The target is the constitutive methylated-DNA--protein-cysteine methyltransferase of Bacillus subtilis.

Target sequence: MNYYTTAETPLGELIIAEEEDRITRLFLSQEDWVDWKETVQNTEHKETPNLAEAKQQLQEYFAGERKTFSLPLSQKGTPFQQKVWQALERIPYGESRSYADIAAAVGSPKAVRAVGQANKRNDLPIFVPCHRVIGKNSALTGYAGSKTEIKAFLLNIERISYKEK

Starting minibinder: QLYDKFAEYFGEAKDPDDVLDMFAFSAMFVNENPEYKEMLEKPKSDEEIDEFIDKMLPNASDEMREKVKKMIKKNGGKLTSDMLVEIGDAVFDQ

In silico complex, binder last:
């Protein structure tokens, strides 16, 4: 059973999902939410205690009142993906890392491209701060369209310097 | 053996992203485990190179197989963790 709730934010209405008493997804777009909903059998709009807490912490983050999250997160992935996401969680609020920094941190310093793909596969954006990884010359490379705008918004909230091109 | 352990983690890699991820993980694993690093870096016969390719790149084109084989032979039949990443990147780019 997948439970979900919605959260009003400066990025619009976001959707938070839970499975097996853990927060498993944060959808930044309705398109991604609709696509995912078609791949699962059962969803229910129900604000569980974990979803209520996730919603509260997310709203505090956007209000500038929260710099870290304390939530029961879970996402499925390969052992390499798990290492990358764990390294992302260790990037402090207001700091950034390059893709090469993350590759070195996970013990495969040449695997910059693989890190980039793992970063893109993050189902828990914001909670697991993939936006804090910035491309060559502090550029927002590897993002397109509305995702670039969302990343820029998150970086601006945290006052992280970046280059728009 | 070693290659079987890597392939077991990812199963049959069909998607370029899966292959990229598998080779990045394998490099990470080798860097953290000296006994596997030693095994990987041991000079390989032509048959052992073919076994590596069959196990790690079961869906590789003939061109990719020759590219990887040439890369390994150019290094005296030895593989390194950096070469694992290079192979994964090469497959992803095709």
């Amino acid at each position: 059973m997948n439970y979900y709730t919605t959260a009003e934010t400066p990025l619009g209405e976001l959707i938070i999902a839970e499975e097996e008493d853990r927060i498993t997804r944060l959808f930044l777009s309705q398109e991604d939410w609709v696509d995912w909903k078609e791949t699962v059998q059962n969803t229910e709009h129900k604000e569980t205690p974990n979803l209520a807490e996730a919603k509260q912490q997310l709203q505090e983050y956007f209000a500038g009142e929260r710099k870290t999250f304390s939530l029961p997160l879970s996402q499925k992935g390969t052992p390499f993906q798990q290492k990358v996401w764990q390294a992302l969680e260790r990037i402090p609020y207001g700091e950034s890392r390059s893709y090469a920094d993350i590759a070195a941190a996970v013990g495969s310093p040449k695997a910059v491209r693989a890190v980039g793909q793992a970063n893109k596969r993050n189902d828990l954006p914001i909670f697991v701060p993939c936006h804090r990884v910035i491309g060559k010359n502090s550029a927002l490379t590897g993002y397109a369209g509305s995702k670039t705008e969302i990343k820029a918004f998150l970086l601006n909230i945290e006052r992280i310097s970046y280059k728009e091109k | 053996q070693l290659y079987d352990k890597f392939a077991e983690y990812f199963g049959e890699a069909k998607d370029p992203d899966d292959v990229l991820d598998m080779f990045a993980f394998s490099a990470m694993f080798v860097n953290e485990n000296p006994e596997y690093k030693e095994m990987l870096e041991k000079p390989k016969s032509d048959e052992e190179i073919d076994e590596f390719i069959d196990k790690m790149l079961p869906n590789a084109s003939d061109e990719m197989r020759e590219k990887v084989k040439k890369m390994i032979k150019k290094n005296g039949g030895k593989l390194t963790s950096d070469m694992l990443v290079e192979i994964g990147d090469a497959v992803f780019d095709q």

All structures and binding effects described here come from computation, not measurement.

What happens with glutamate in place of the binder's Val85, which rests against the target's Lys110 and Ala111?

Prediction: A large loss, so the starting design remains the current lead. Glu85 keeps those neighbours and hydrogen-bonds to target Ser108 and the Lys110 backbone, but binder Asp21 loses hold of target Thr78. Partly burying a charge against this loop may cost more than the new bonds repay.

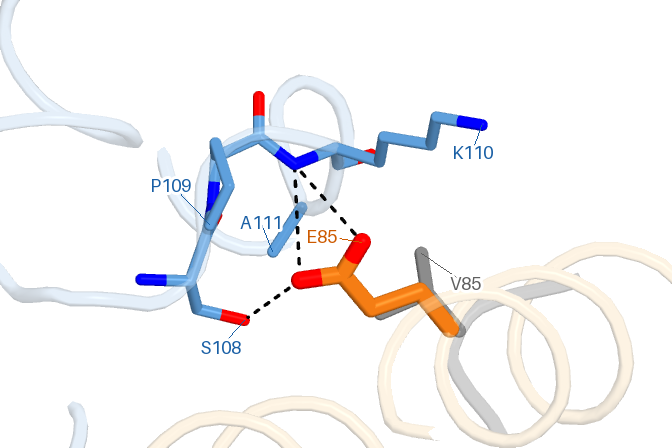
Glutamate (orange) in place of Val85 (gray), with target residues Ser108 to Ala111 in blue. These views use one predicted model apiece and draw its polar contacts as dashes; a bond that most other predictions lack is treated as absent in the text.

What about glutamate in place of Ala27, which grazes target Gly107 and Ser108, plus tyrosine in place of Asp93, which forms a salt bridge with target Arg113?

Prediction: Binding becomes far less likely, and both mutations are dropped. No reliable bound arrangement emerges. Crowding at the loop or the missing salt bridge could be responsible.

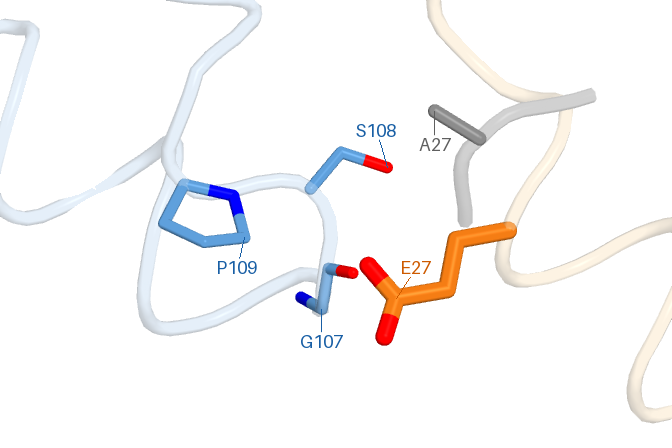
Glutamate in place of Ala27, with target Gly107, Ser108 and Pro109.

How does the binder fare with glutamine in place of Asp89, which just reaches target Arg113?

Prediction: It is less likely to bind, so Asp89 stays. Gln89 lies more fully against Arg113, while binder Met28 loses contact with target Val106. A negative charge near the arginine may matter more than closer packing.

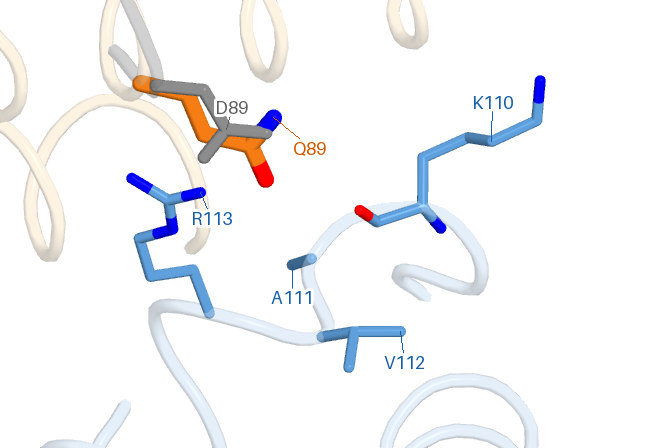
Glutamine in place of Asp89, with target residues Lys110 to Arg113.

What follows from isoleucine in place of Met56, a residue in the binder's fourth helix with no lasting target contact?

Prediction: Essentially no change, and the current lead stands. Ile56 also stays off the target. Elsewhere, binder Asp15 and Asp18 gain salt bridges to target Arg121, without evident benefit.

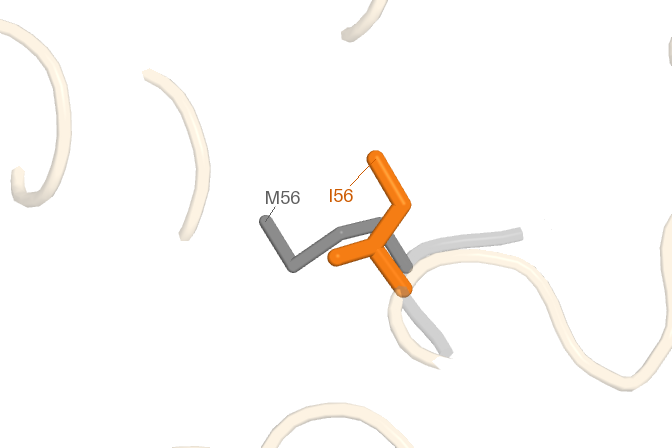
Isoleucine in place of Met56, with no target residue close enough to show.

What if one design carries tyrosine in place of Leu20, glutamate in place of Met28 and leucine in place of Val91? Leu20 touches target Arg113, Ala114 and Gln117; Met28 touches target Lys83, Val106 and Gly107; Val91 has no regular target partner.

Prediction: By the model, this design is far less likely to bind, and it is set aside. It cannot be placed on the target with confidence. Disrupted nonpolar packing along the binder's second helix is a plausible cause, though no single mutation can be blamed.

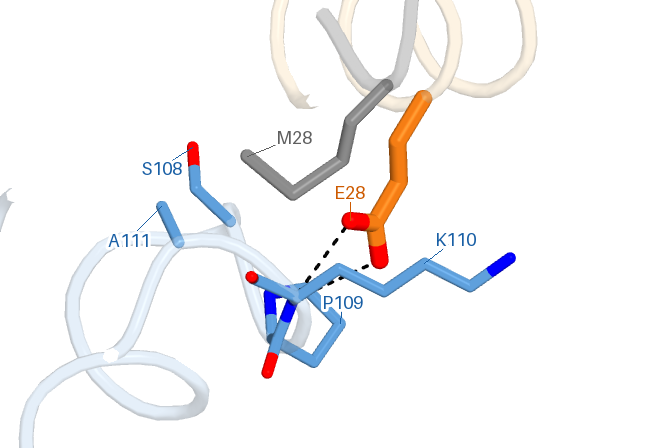
Glutamate in place of Met28, with the old binder overlaid on the new pose and target residues Ser108 to Ala111.

What is the effect of glutamate in place of Asp17, which lies against target Arg121 in a salt bridge?

Prediction: A gain, making this the current lead. Glu17 has the same contacts, so they do not explain the difference. Its extra methylene may let the charges pair more comfortably.

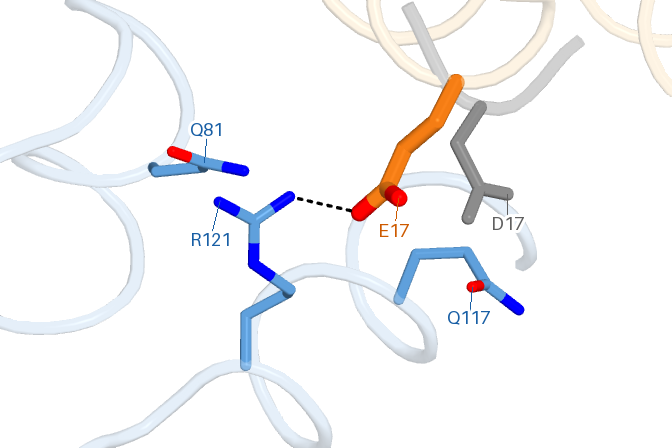
Glutamate in place of Asp17, with target Gln81, Gln117 and Arg121.

What about tyrosine in place of both Phe10 and Phe25? In the current lead, the former touches target Thr78 and Pro79, the latter target Pro79 and Phe80.

Prediction: The design is more likely to bind, and both tyrosines carry forward. Tyr25 preserves the packing, while Tyr10 makes no persistent contact. An aromatic ring at 25 probably suits the target's proline and phenylalanine rings, but the contacts leave the gain unexplained.

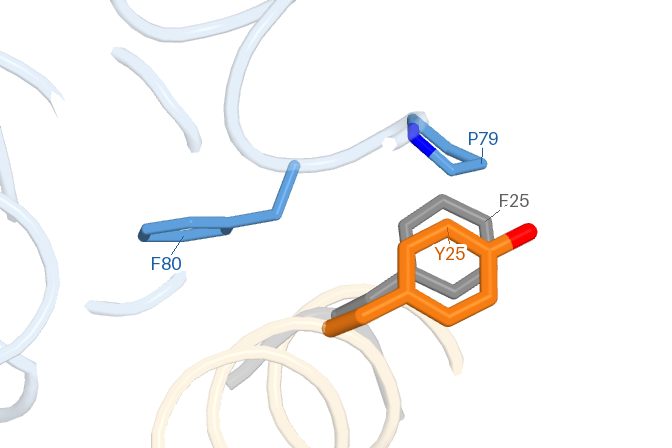
Tyrosine in place of Phe25, with target Pro79 and Phe80.

What comes of phenylalanine in place of Leu2, glycine in place of Tyr9 and glutamate in place of Asp46, where none of the old residues consistently meets the target?

Prediction: A slight gain, and all three join the current lead. Only Gly9 brushes the target, at Pro79, but binder Tyr10 now settles against Pro79 and hydrogen-bonds to the backbone of target Phe80. Losing a bulky neighbour may free Tyr10, although the mutations are not tested separately.

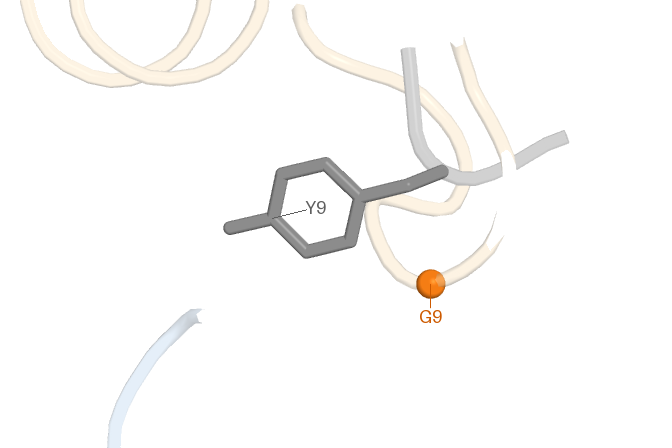
Glycine in place of Tyr9, with the old binder overlaid on the new pose and no target residue near enough to draw.

How does the design respond to alanine in place of Ser26, which sits in the second helix without a stable target contact?

Prediction: Binding is less likely, so Ser26 is retained. Ala26 does not engage the target either, and the contacts offer no explanation. The hydroxyl might have a role within the binder.

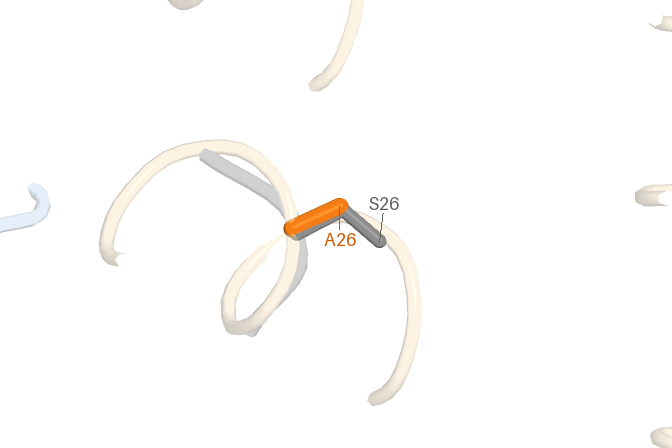
Alanine in place of Ser26, with no target residue in range.

What if aspartate returns in place of Glu17, alongside tyrosine in place of Leu20? Glu17 touches target Gln117 and pairs with Arg121, while Leu20 lies on target Arg113, Ala114 and Gln117.

Prediction: The loss is large, and neither is kept. Asp17 retains the salt bridge, joined by binder Asp15 and Asp18, but Tyr20 lacks the Arg113 contact. Undoing the earlier gain at 17 probably contributes, and a broad ring may fit poorly against this target helix.

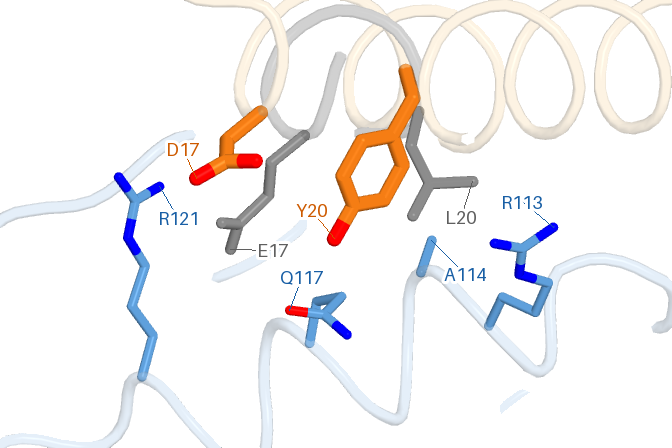
Tyrosine in place of Leu20 and aspartate in place of Glu17, with target Arg113, Ala114, Gln117 and Arg121.

What happens with phenylalanine in place of Tyr10, methionine in place of Asp21 and alanine in place of Ser26? Tyr10 touches target Thr78 and Pro79 and bonds to the Phe80 backbone; Asp21 hydrogen-bonds to Thr78 and touches Phe80; Ser26 lies off the interface.

Prediction: This design is far less likely to bind than the current lead, which stays. Phe10 keeps its packing and Met21 spreads across target Phe80, Gln81, Gln117 and Ala118, but the hydrogen bonds disappear. That probably adds to the cost already seen for Ala26.

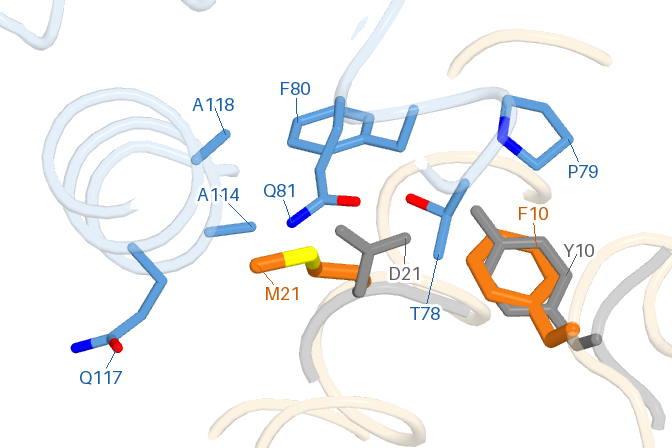
Methionine in place of Asp21 and phenylalanine in place of Tyr10, with target residues including Thr78, Phe80 and Gln117.

What about tryptophan in place of Leu20, valine in place of Ala24 and methionine in place of Tyr25? Leu20 meets the target helix around Ala114; Ala24 touches target Phe80 and has a backbone hydrogen bond to Ser108; Tyr25 covers target Pro79 and Phe80.

Prediction: A large loss, and all three are discarded. The model finds no dependable complex. Larger side chains at 20 and 24 may hold the surfaces apart, and removing the ring at 25 may also hurt.

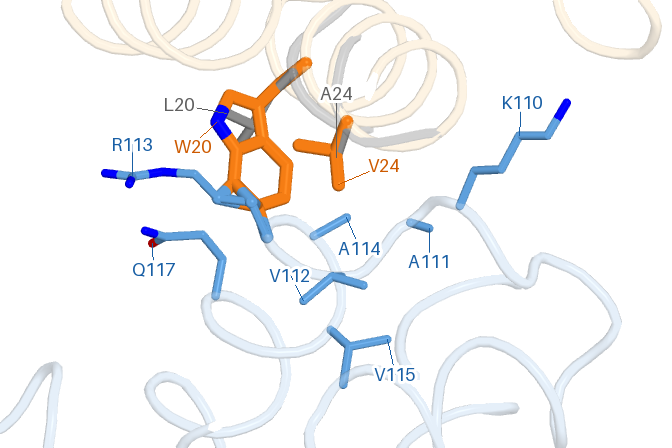
Valine in place of Ala24 and tryptophan in place of Leu20, with the old binder overlaid on the new pose and target residues including Arg113, Ala114 and Gln117.

How does aspartate do in place of Val85, which still lies against target Lys110 and Ala111?

Prediction: It makes binding far less likely, so valine stays. Asp85 hydrogen-bonds to target Ser108 and binder Asp82 gains a salt bridge to Lys110, yet binder Tyr10 loses its contacts with target Pro79 and Phe80. Both acids fare poorly here, suggesting that this spot prefers a nonpolar side chain despite the nearby lysine.

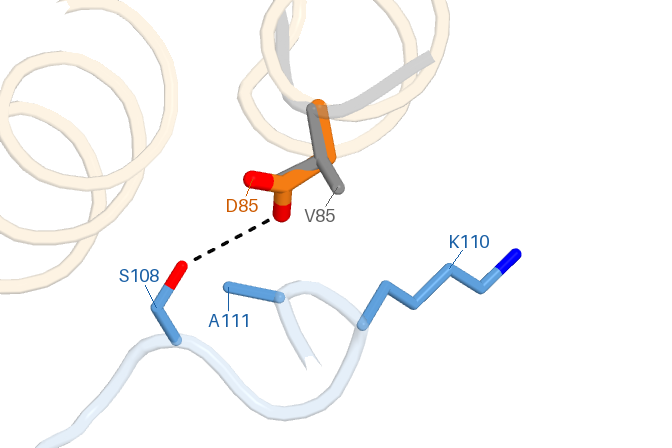
Aspartate in place of Val85, with target Ser108, Lys110 and Ala111.

What results from lysine in place of Asp18, methionine in place of Leu20 and glutamine in place of Glu32? Asp18 has no consistent target partner; Leu20 touches target Arg113, Ala114 and Gln117; Glu32 skims target Val106.

Prediction: The design is slightly more likely to bind and becomes the current lead. Met20 and Gln32 keep their predecessors' contacts, and Lys18 grazes target Thr78. Methionine's flexibility or the binder's reduced negative charge may help, but their effects cannot be separated.

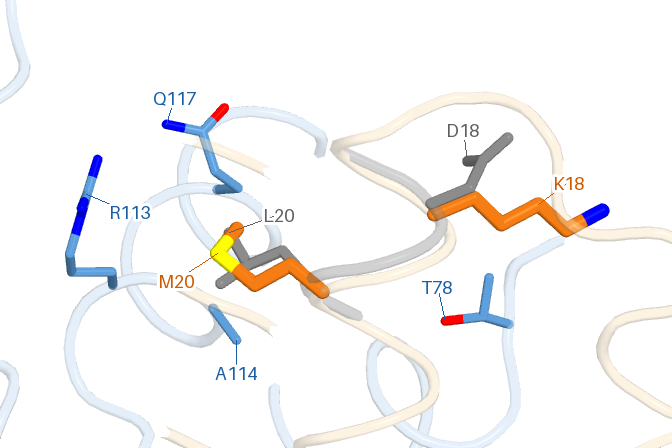
Methionine in place of Leu20 and lysine in place of Asp18, with target Thr78, Arg113, Ala114 and Gln117.

What is the effect of serine in place of Phe92, whose side chain leans on target Gln117?

Prediction: A loss, so Phe92 remains. Ser92 and binder Asp89 gain hydrogen bonds to target Arg113, but neither Ser92 nor binder Glu17 packs against Gln117. Polar bonds that compete with water may be a poor trade for the ring's coverage.

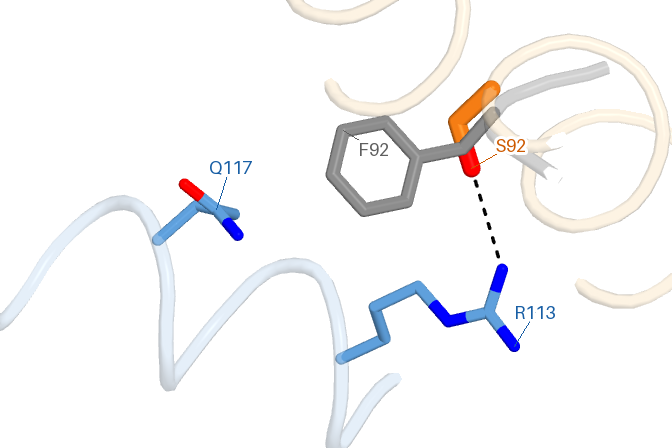
Serine in place of Phe92, with target Arg113 and Gln117.

The best design overall carries Phe2, Gly9, Tyr10, Glu17, Lys18, Met20, Tyr25, Gln32 and Glu46. By the model, it is far more likely to bind than the starting design, and its interface is confidently predicted.

Its sequence: QFYDKFAEGYGEAKDPEKVMDMFAYSAMFVNQNPEYKEMLEKPKSEEEIDEFIDKMLPNASDEMREKVKKMIKKNGGKLTSDMLVEIGDAVFDQ

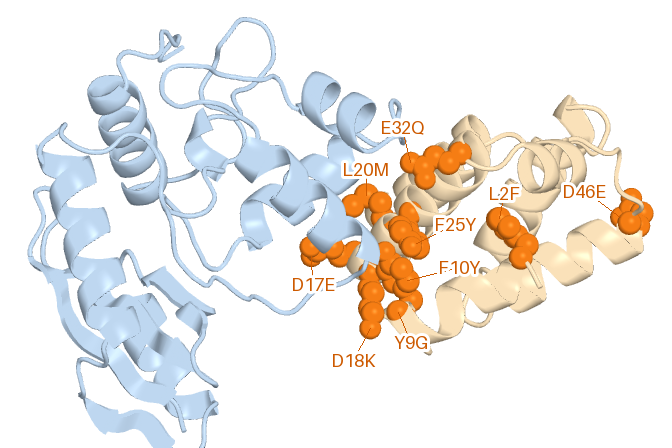
The final complex, with the target pale blue, the binder pale orange and side chains that differ from the start as orange spheres.

What does this target want from a binder? The predictions favor an interface centred on the binder's second helix: glutamate at 17 to pair with target Arg121, methionine or leucine at 20 against target Arg113, Ala114 and Gln117, and aspartate at 21 to bond with target Thr78. A small Ala24 and an aromatic Tyr25 meet target Phe80, Met28 covers target Lys83 and Val106, and Asn31 bonds to the backbone of target Gly107.

On the flanks, they favor binder Tyr10 beside target Pro79, nonpolar Val85 on the target's Lys110 loop, acids at 89 and 93 near target Arg113, and Phe92 against target Gln117. They argue against acids at binder position 85, alanine at 26 and serine at 92. Less certainly, because these come only in combinations, they disfavor large rings at 20, methionine at 21 or 25, valine at 24 and glutamate at 27 or 28. Added hydrogen bonds and salt bridges do not by themselves signal a predicted gain, especially when existing packing is lost.